# Side-chain swaps in a nanobody against a DUF1844 protein

The target is a DUF1844 domain-containing protein from the Bacteroidota/Chlorobiota group.

Target sequence: MEKVNELFKSLVYSFHFQTMMNLGKIKNPVSDKIEKDLNAAEMSIDILEMLKTKTAGNLDESEVRFLDAVLTEVRMNYASEKSKPEEITDSGKEEEKNT

Starting nanobody, numbered sequentially along the chain: QVQLVESGGGLVQAGASLRLSCAASGSDSDFLVLSMGWYRQAPGKQRELVAAILVYPNEINYADSVKGRFTISRDRAKNMVYLQMNSLKPEDTAVYYCNFIYFYNDILRESWGQGTQVTVSS

Computed backbone of the complex, before any changes:
Amino acid sequence: MEKVNELFKSLVYSFHFQTMMNLGKIKNPVSDKIEKDLNAAEMSIDILEMLKTKTAGNLDESEVRFLDAVLTEVRMNYASEKSKPEEITDSGKEEEKNT
Amino acid sequence: QVQLVESGGGLVQAGASLRLSCAASGSDSDFLVLSMGWYRQAPGKQRELVAAILVYPNEINYADSVKGRFTISRDRAKNMVYLQMNSLKPEDTAVYYCNFIYFYNDILRESWGQGTQVTVSS
Repeated sequence: MEKVNELFKSLVYSFHFQTMMNLGKIKNPVSDKIEKDLNAAEMSIDILEMLKTKTAGNLDESEVRFLDAVLTEVRMNYASEKSKPEEITDSGKEEEKNT
Repeated sequence: QVQLVESGGGLVQAGASLRLSCAASGSDSDFLVLSMGWYRQAPGKQRELVAAILVYPNEINYADSVKGRFTISRDRAKNMVYLQMNSLKPEDTAVYYCNFIYFYNDILRESWGQGTQVTVSS
């Protein structure tokens, strides 16, 4: 029981973290850089949306609120970042952010 | 608040091995680890990444200077991270810090250990 709930929270938080890293809001600990990849961020959000759909009717009330809060935050941050002008990053990766 | 404590540092000869450990302590509440890593800082140099684990999608990266010699691993049940350091070189001399990125009470947090000295003599 608790193990299953812990795994669900872990999965949701992992995609939340992935989204925020790919939006350039949090340093990627593996690359040790702040990087943007809006396509990867969108994919992580799509996975969270899929989780909401596939778990409908099978979550307790606190899990529903948790997932909804995460989705609200990632959608808002994605929209904000997508609306910004292109940036040049000083991340040590040579990326053109012209896409 | 999660407190990180490194152990396993010391003085060794070139070619030797050491195993660093990092344990989370001082918290009895739920925290969910998202990333664990080891960094090092030699005198007069910037802190640099040595190895890191991103828990999902279970990605591991190493600095080029340590690939093939160092191995990062974790004990998920104990929230511990390890760094096995083989074939040590004088250039590996540094203070080694562990780093966790985690959720605690729905807040994303980052913690650093106090560091453990590794000294490799020629």

All structures and binding outcomes here are computed, and none is measured.

## 1. L54I/I101M

The binder's L54 (CDR2) rests against target F17 and M21, and its I101 (CDR3) against F17 and P29. Swapping both leaves the prediction level with the starting baseline, which stays. I54 trades F17 for P29 and V30, M101 trades P29 for I26, and binder S35 reaches F17. The hydrophobic contacts seem merely redistributed.

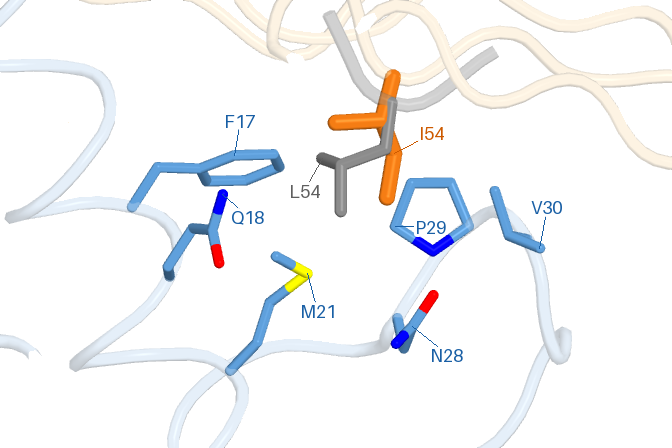
L54I near target F17, M21, P29 and V30, with the old side chain gray, the new one orange and the target blue. In every panel, a dashed line is a polar contact in that particular model; the text goes by what most predictions agree on, which may be fewer bonds.

## 2. P57L

P57, in CDR2, only grazes target Q18. Leucine brings a large predicted loss and is dropped. No reliable pose emerges, but proline's restricted backbone may help shape this loop.

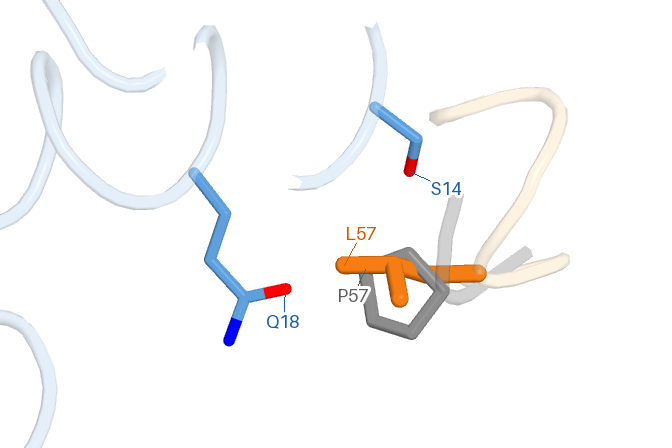
P57L beside target S14 and Q18.

## 3. D106L

In CDR3, D106 hydrogen-bonds to target Y13. The mutant scores below the baseline, with an uncertain pose, and is discarded. Leucine cannot make that side-chain bond, and its added bulk may fit poorly.

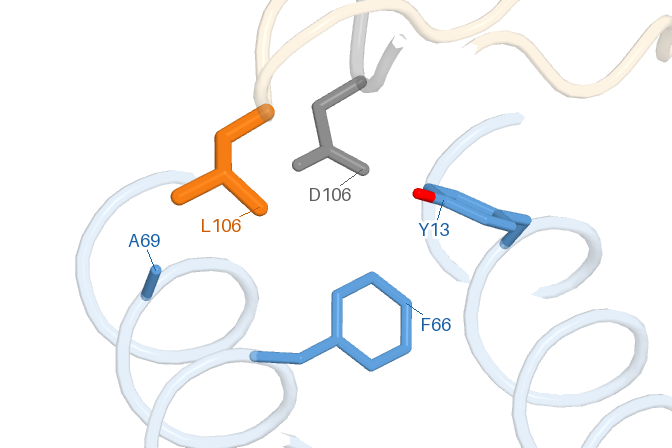
D106L with target Y13, F66 and A69.

## 4. S35T

S35, in CDR1, lies against target P29. With threonine, the modelled interaction gets weaker, so serine stays. The complex cannot be placed reliably, though the extra methyl group might crowd the site.

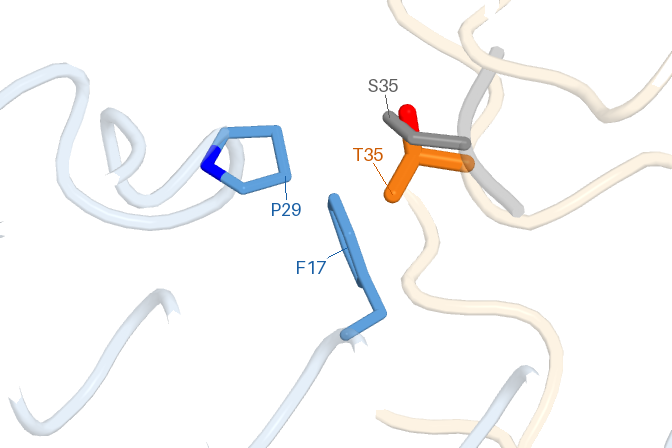
S35T near target F17 and P29.

## 5. L34V/L54F/F103N/L108I

All four original residues touch target aromatics: L34 (CDR1) meets Y13 and F17, L54 meets F17 and M21, and in CDR3, F103 meets Y13 and H16 while L108 meets F17 and I26. The mutant comes out far behind in the prediction and is rejected. It has no dependable pose, and no single swap can be blamed for what is probably a disrupted hydrophobic core.

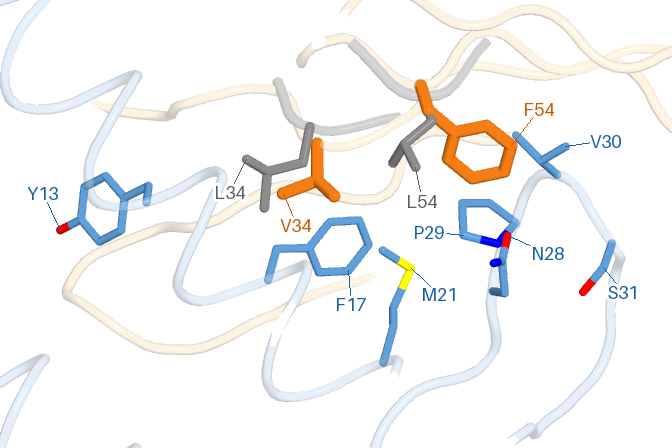
L54F and L34V, overlaid on the earlier pose, near target Y13, F17 and M21.

## 6. L34A/F103Y

Binder L34 and F103 both touch target Y13, and also F17 and H16 respectively. The predicted gain is large, and this mutant becomes the baseline. Y103 keeps the old contacts, adds F17, and hydrogen-bonds to H16 and the F17 backbone. A34 touches only F17. Elsewhere, binder D30 forms a salt bridge with target K9, while I101 loses P29. The new hydroxyl plausibly anchors the ring, perhaps in space freed by alanine, but neither swap is tested alone.

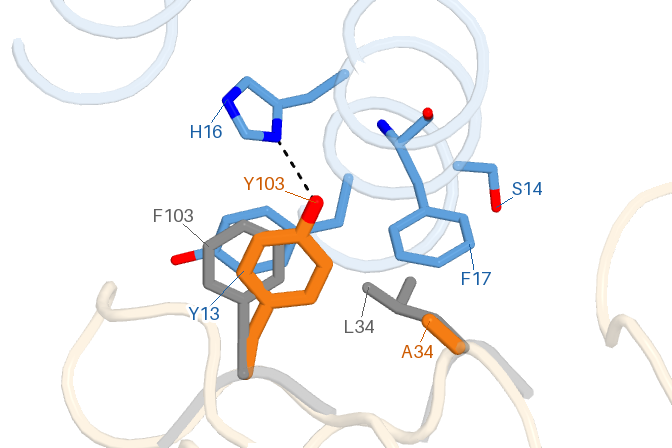
F103Y and L34A with target Y13, H16 and F17.

## 7. L32F

The binder's L32, in CDR1, now contacts target K9 and Y13. Phenylalanine scores above the baseline and is carried forward. F32 lies against S10 and Y13, and binder Y103 adds a hydrogen bond to the Y13 backbone, although the salt bridge to K9 disappears. A flat ring probably covers this helical surface better.

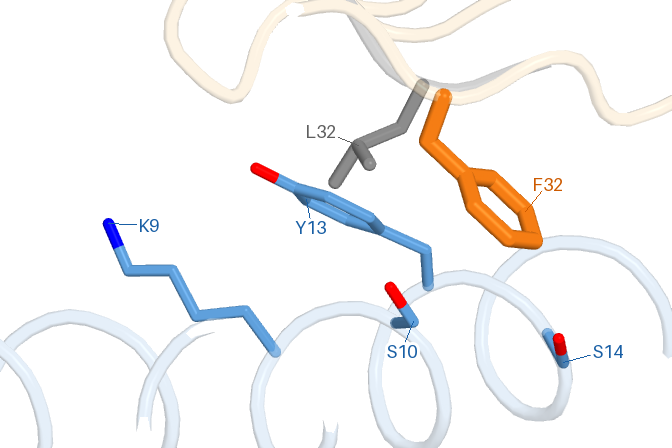
L32F among target K9, S10, Y13 and S14.

## 8. D30G/A34L/A52G/D106E

Binder D30 (CDR1) has no stable partner, A34 touches target F17, and A52 (CDR2) touches V30. D106 now bridges to K9, hydrogen-bonds to Y13 and contacts F66. The predicted effect is strongly negative, and the baseline stands. L34 regains Y13, but G52 nearly loses V30, E106 lacks the salt bridge, and Y103 loses both bonds to the target backbone. Leucine may crowd Y103, although the swaps cannot be separated.

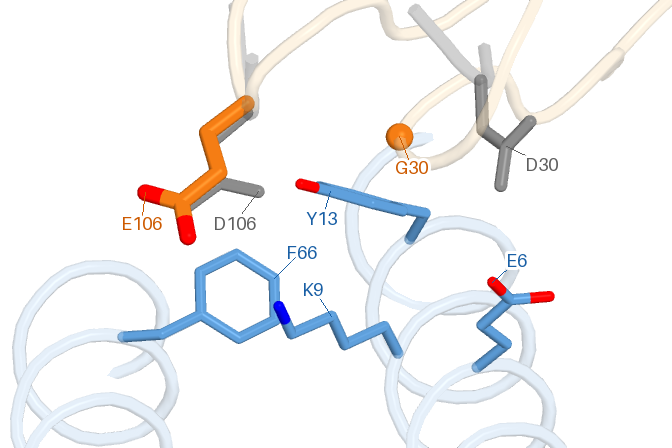
D106E and D30G with target E6, K9, Y13 and F66.

## 9. E59V

E59, in CDR2, leans on target V30. Valine makes no clear predicted difference and is not kept. It scarcely reaches V30, suggesting that this contact contributes little.

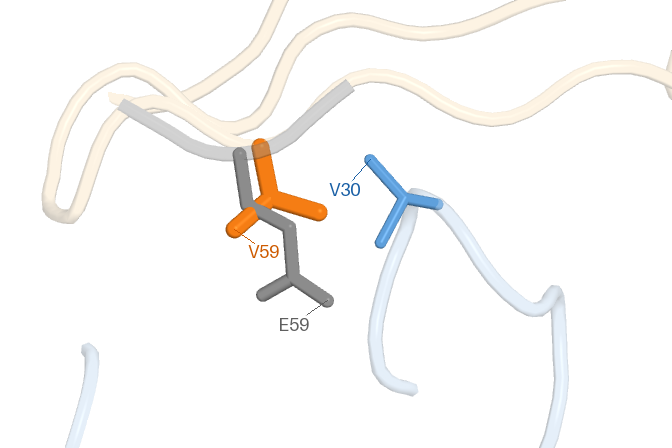
E59V beside target V30.

## 10. F32W

Binder F32 covers target S10 and Y13. Tryptophan scores level with it, so phenylalanine remains. W32 adds contact with S14 and a hydrogen bond to S10, yet one ring apparently suffices.

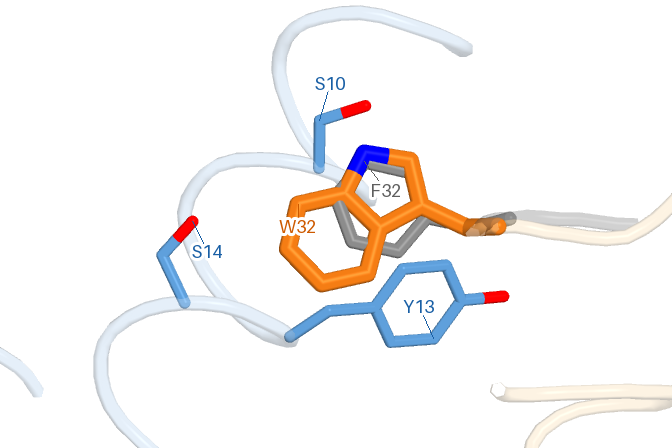
F32W against target S10, Y13 and S14.

## 11. F32W/Y56W/E59M/L108Y

Binder F32 touches target S10 and Y13, Y56 (CDR2) touches S14 and Q18, E59 touches V30, and L108 touches F17 and I26. The modelled interaction gets much weaker, and the mutant is set aside. Both tryptophans broaden their contacts, and M59 keeps V30. Y108 hydrogen-bonds to H16 and the backbone of Y13 and F17, while binder Y103 loses its bonds to H16 and Y13, and L54 leaves M21. The two tyrosines may compete for one site.

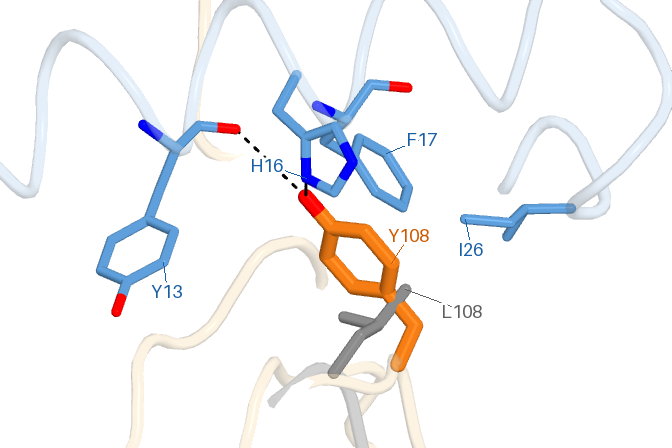
L108Y with target Y13, H16, F17 and I26.

## 12. D30R

Binder D30 has no lasting target contact in the baseline. Reversing its charge has a neutral predicted effect, and aspartate stays. Arginine finds no steady partner either, which probably explains the indifference.

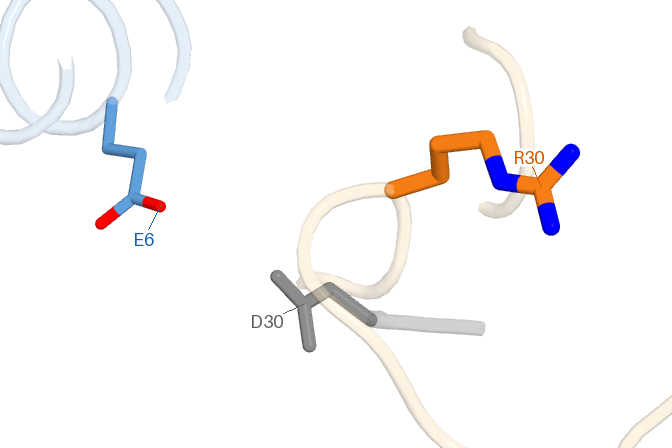
D30R near target E6.

## 13. F32Y/S35N/Y56L/L108Y

The original residues span the site: F32 on target S10 and Y13, S35 on P29, Y56 on S14 and Q18, and L108 on F17 and I26. The mutant scores far below the baseline and is dropped. The pose shifts, Y32 loses S10, L56 loses Q18, and binder L54 leaves M21 and P29, though N35 keeps P29. Y108 again bonds to the Y13 and F17 backbone. Its recurrence makes it a suspect, but it is never tested alone.

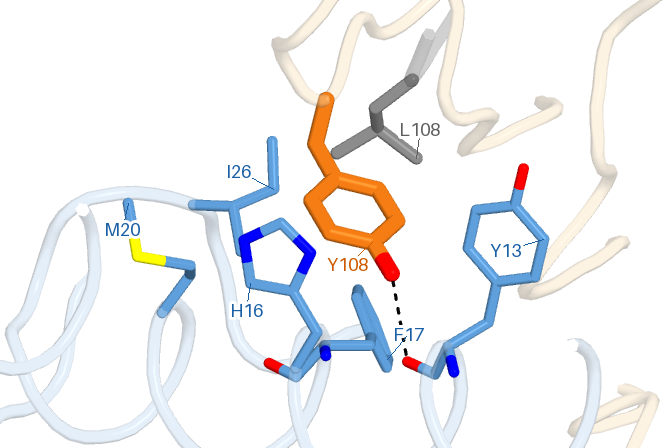
L108Y among target Y13, H16, F17, M20 and I26.

## 14. Y103W/D106F

Binder Y103 hydrogen-bonds to target H16 and the backbone of Y13 and F17, while D106 engages K9, Y13 and F66. A large predicted loss follows, leaving the baseline in place. W103 keeps the ring contacts and the H16 bond but neither backbone bond. F106 retains only F66, and binder Y56 loses Q18. Extra aromatic bulk seems a poor exchange for these polar contacts.

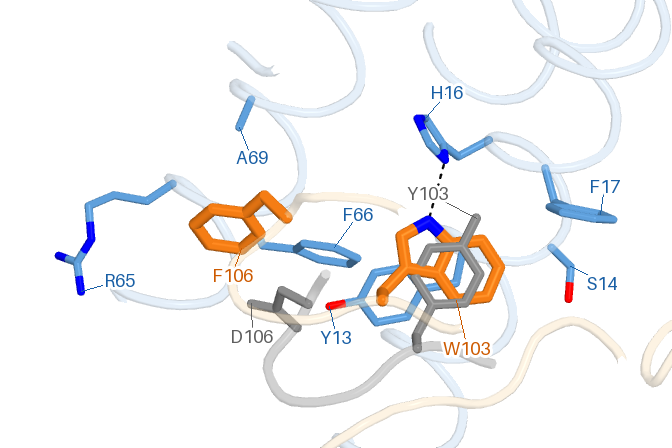
Y103W and D106F near target Y13, H16, F17 and F66.

## 15. L54Y/E59G

Binder L54 sits against target F17, M21 and P29, and E59 against V30. This pair comes out far behind in the prediction and is rejected. Y54 touches P29 and V30 but loses F17 and M21, and G59 has no steady contact. A new salt bridge from binder E110 to target K27 does not compensate. Since E59V nearly loses V30 without penalty, a poorly fitting tyrosine is the likelier cause, though glycine could also loosen the loop.

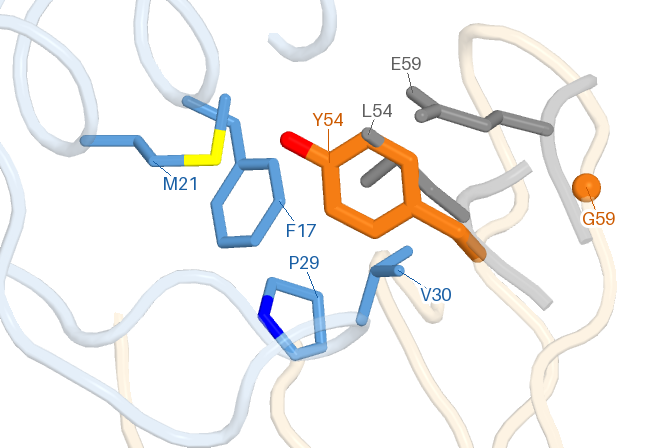
L54Y and E59G with target F17, M21, P29 and V30.

## 16. Y56W

The binder's Y56 lies on target S14 and Q18. Tryptophan leaves the modelled interaction essentially unchanged and is not adopted. It keeps both contacts and adds a backbone hydrogen bond with Q18, so either ring appears to suit this surface.

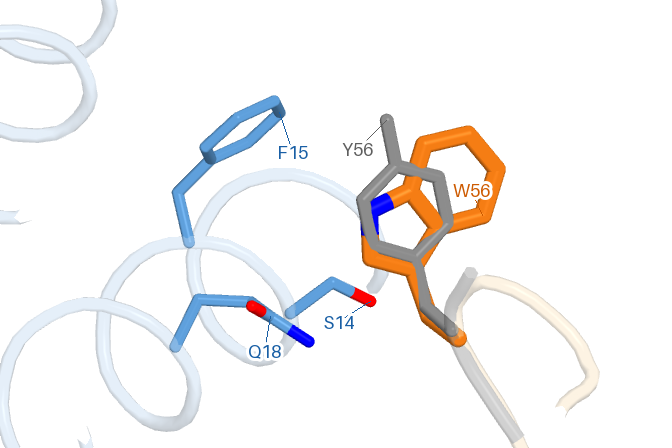
Y56W against target S14, F15 and Q18.

## 17. A34Q/Y56F/N105E/D106G

Binder A34 touches target F17, Y56 touches S14 and Q18, N105 (CDR3) has no steady partner, and D106 engages K9, Y13 and F66. The predicted effect is positive, and all four swaps are kept. Q34 holds F17, and F56 adds F15 and a backbone hydrogen bond with Q18. E105 remains unpaired, G106 only brushes Y13, and Y103 loses its bond to the Y13 backbone. Binder D30 takes over the salt bridge to K9, which F32 now also touches. Better packing at 56 may contribute, but no swap is isolated.

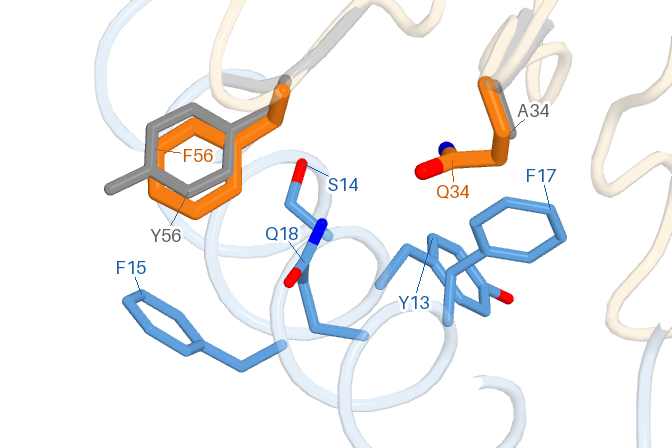
Y56F and A34Q with target S14, F15, F17 and Q18.

## What the target favors

The best design carries L32F/L34Q/Y56F/F103Y/N105E/D106G and scores far above the starting nanobody, with a confidently predicted interface.

Final sequence: QVQLVESGGGLVQAGASLRLSCAASGSDSDFFVQSMGWYRQAPGKQRELVAAILVFPNEINYADSVKGRFTISRDRAKNMVYLQMNSLKPEDTAVYYCNFIYYYEGILRESWGQGTQVTVSS

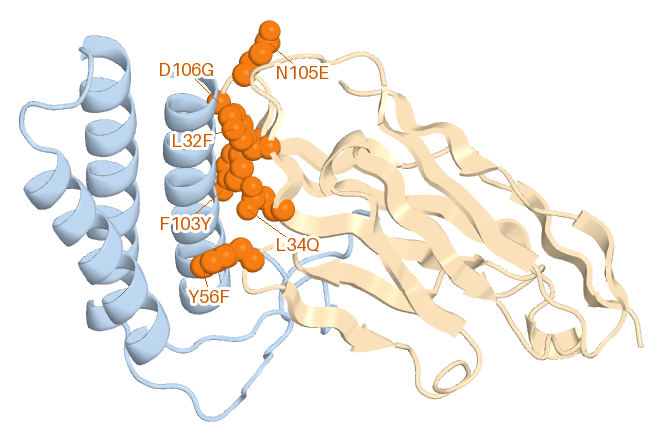
The final complex, with the target pale blue, the binder pale orange and the changed side chains as orange spheres.

The predictions favor a binder that surrounds target F17 and covers the nearby helix face. At binder position 103, they prefer tyrosine, which packs against Y13, H16 and F17 and hydrogen-bonds to H16. Position 32 suits an aromatic ring over S10 and Y13, as does 56 over S14 and Q18, with no advantage from tryptophan at either. Aliphatic side chains at 54, 101 and 108 enclose F17, and alanine or glutamine is accommodated at 34. Binder S35, A52 and N61 meet the target loop at P29 and V30.

Position 59 appears more forgiving. An acid at 30 or 106 can pair with target K9, although D30R is neutral while D106 is present, and glycine at 106 is tolerated in combination.

The single swaps to avoid are P57L, S35T and D106L. Aromatics at 54, 106 or 108, and replacements for Y103, also accompany large predicted losses, but only alongside other swaps. Additional contacts alone do not ensure a predicted gain, particularly when they come at the expense of those around H16, F17 and M21.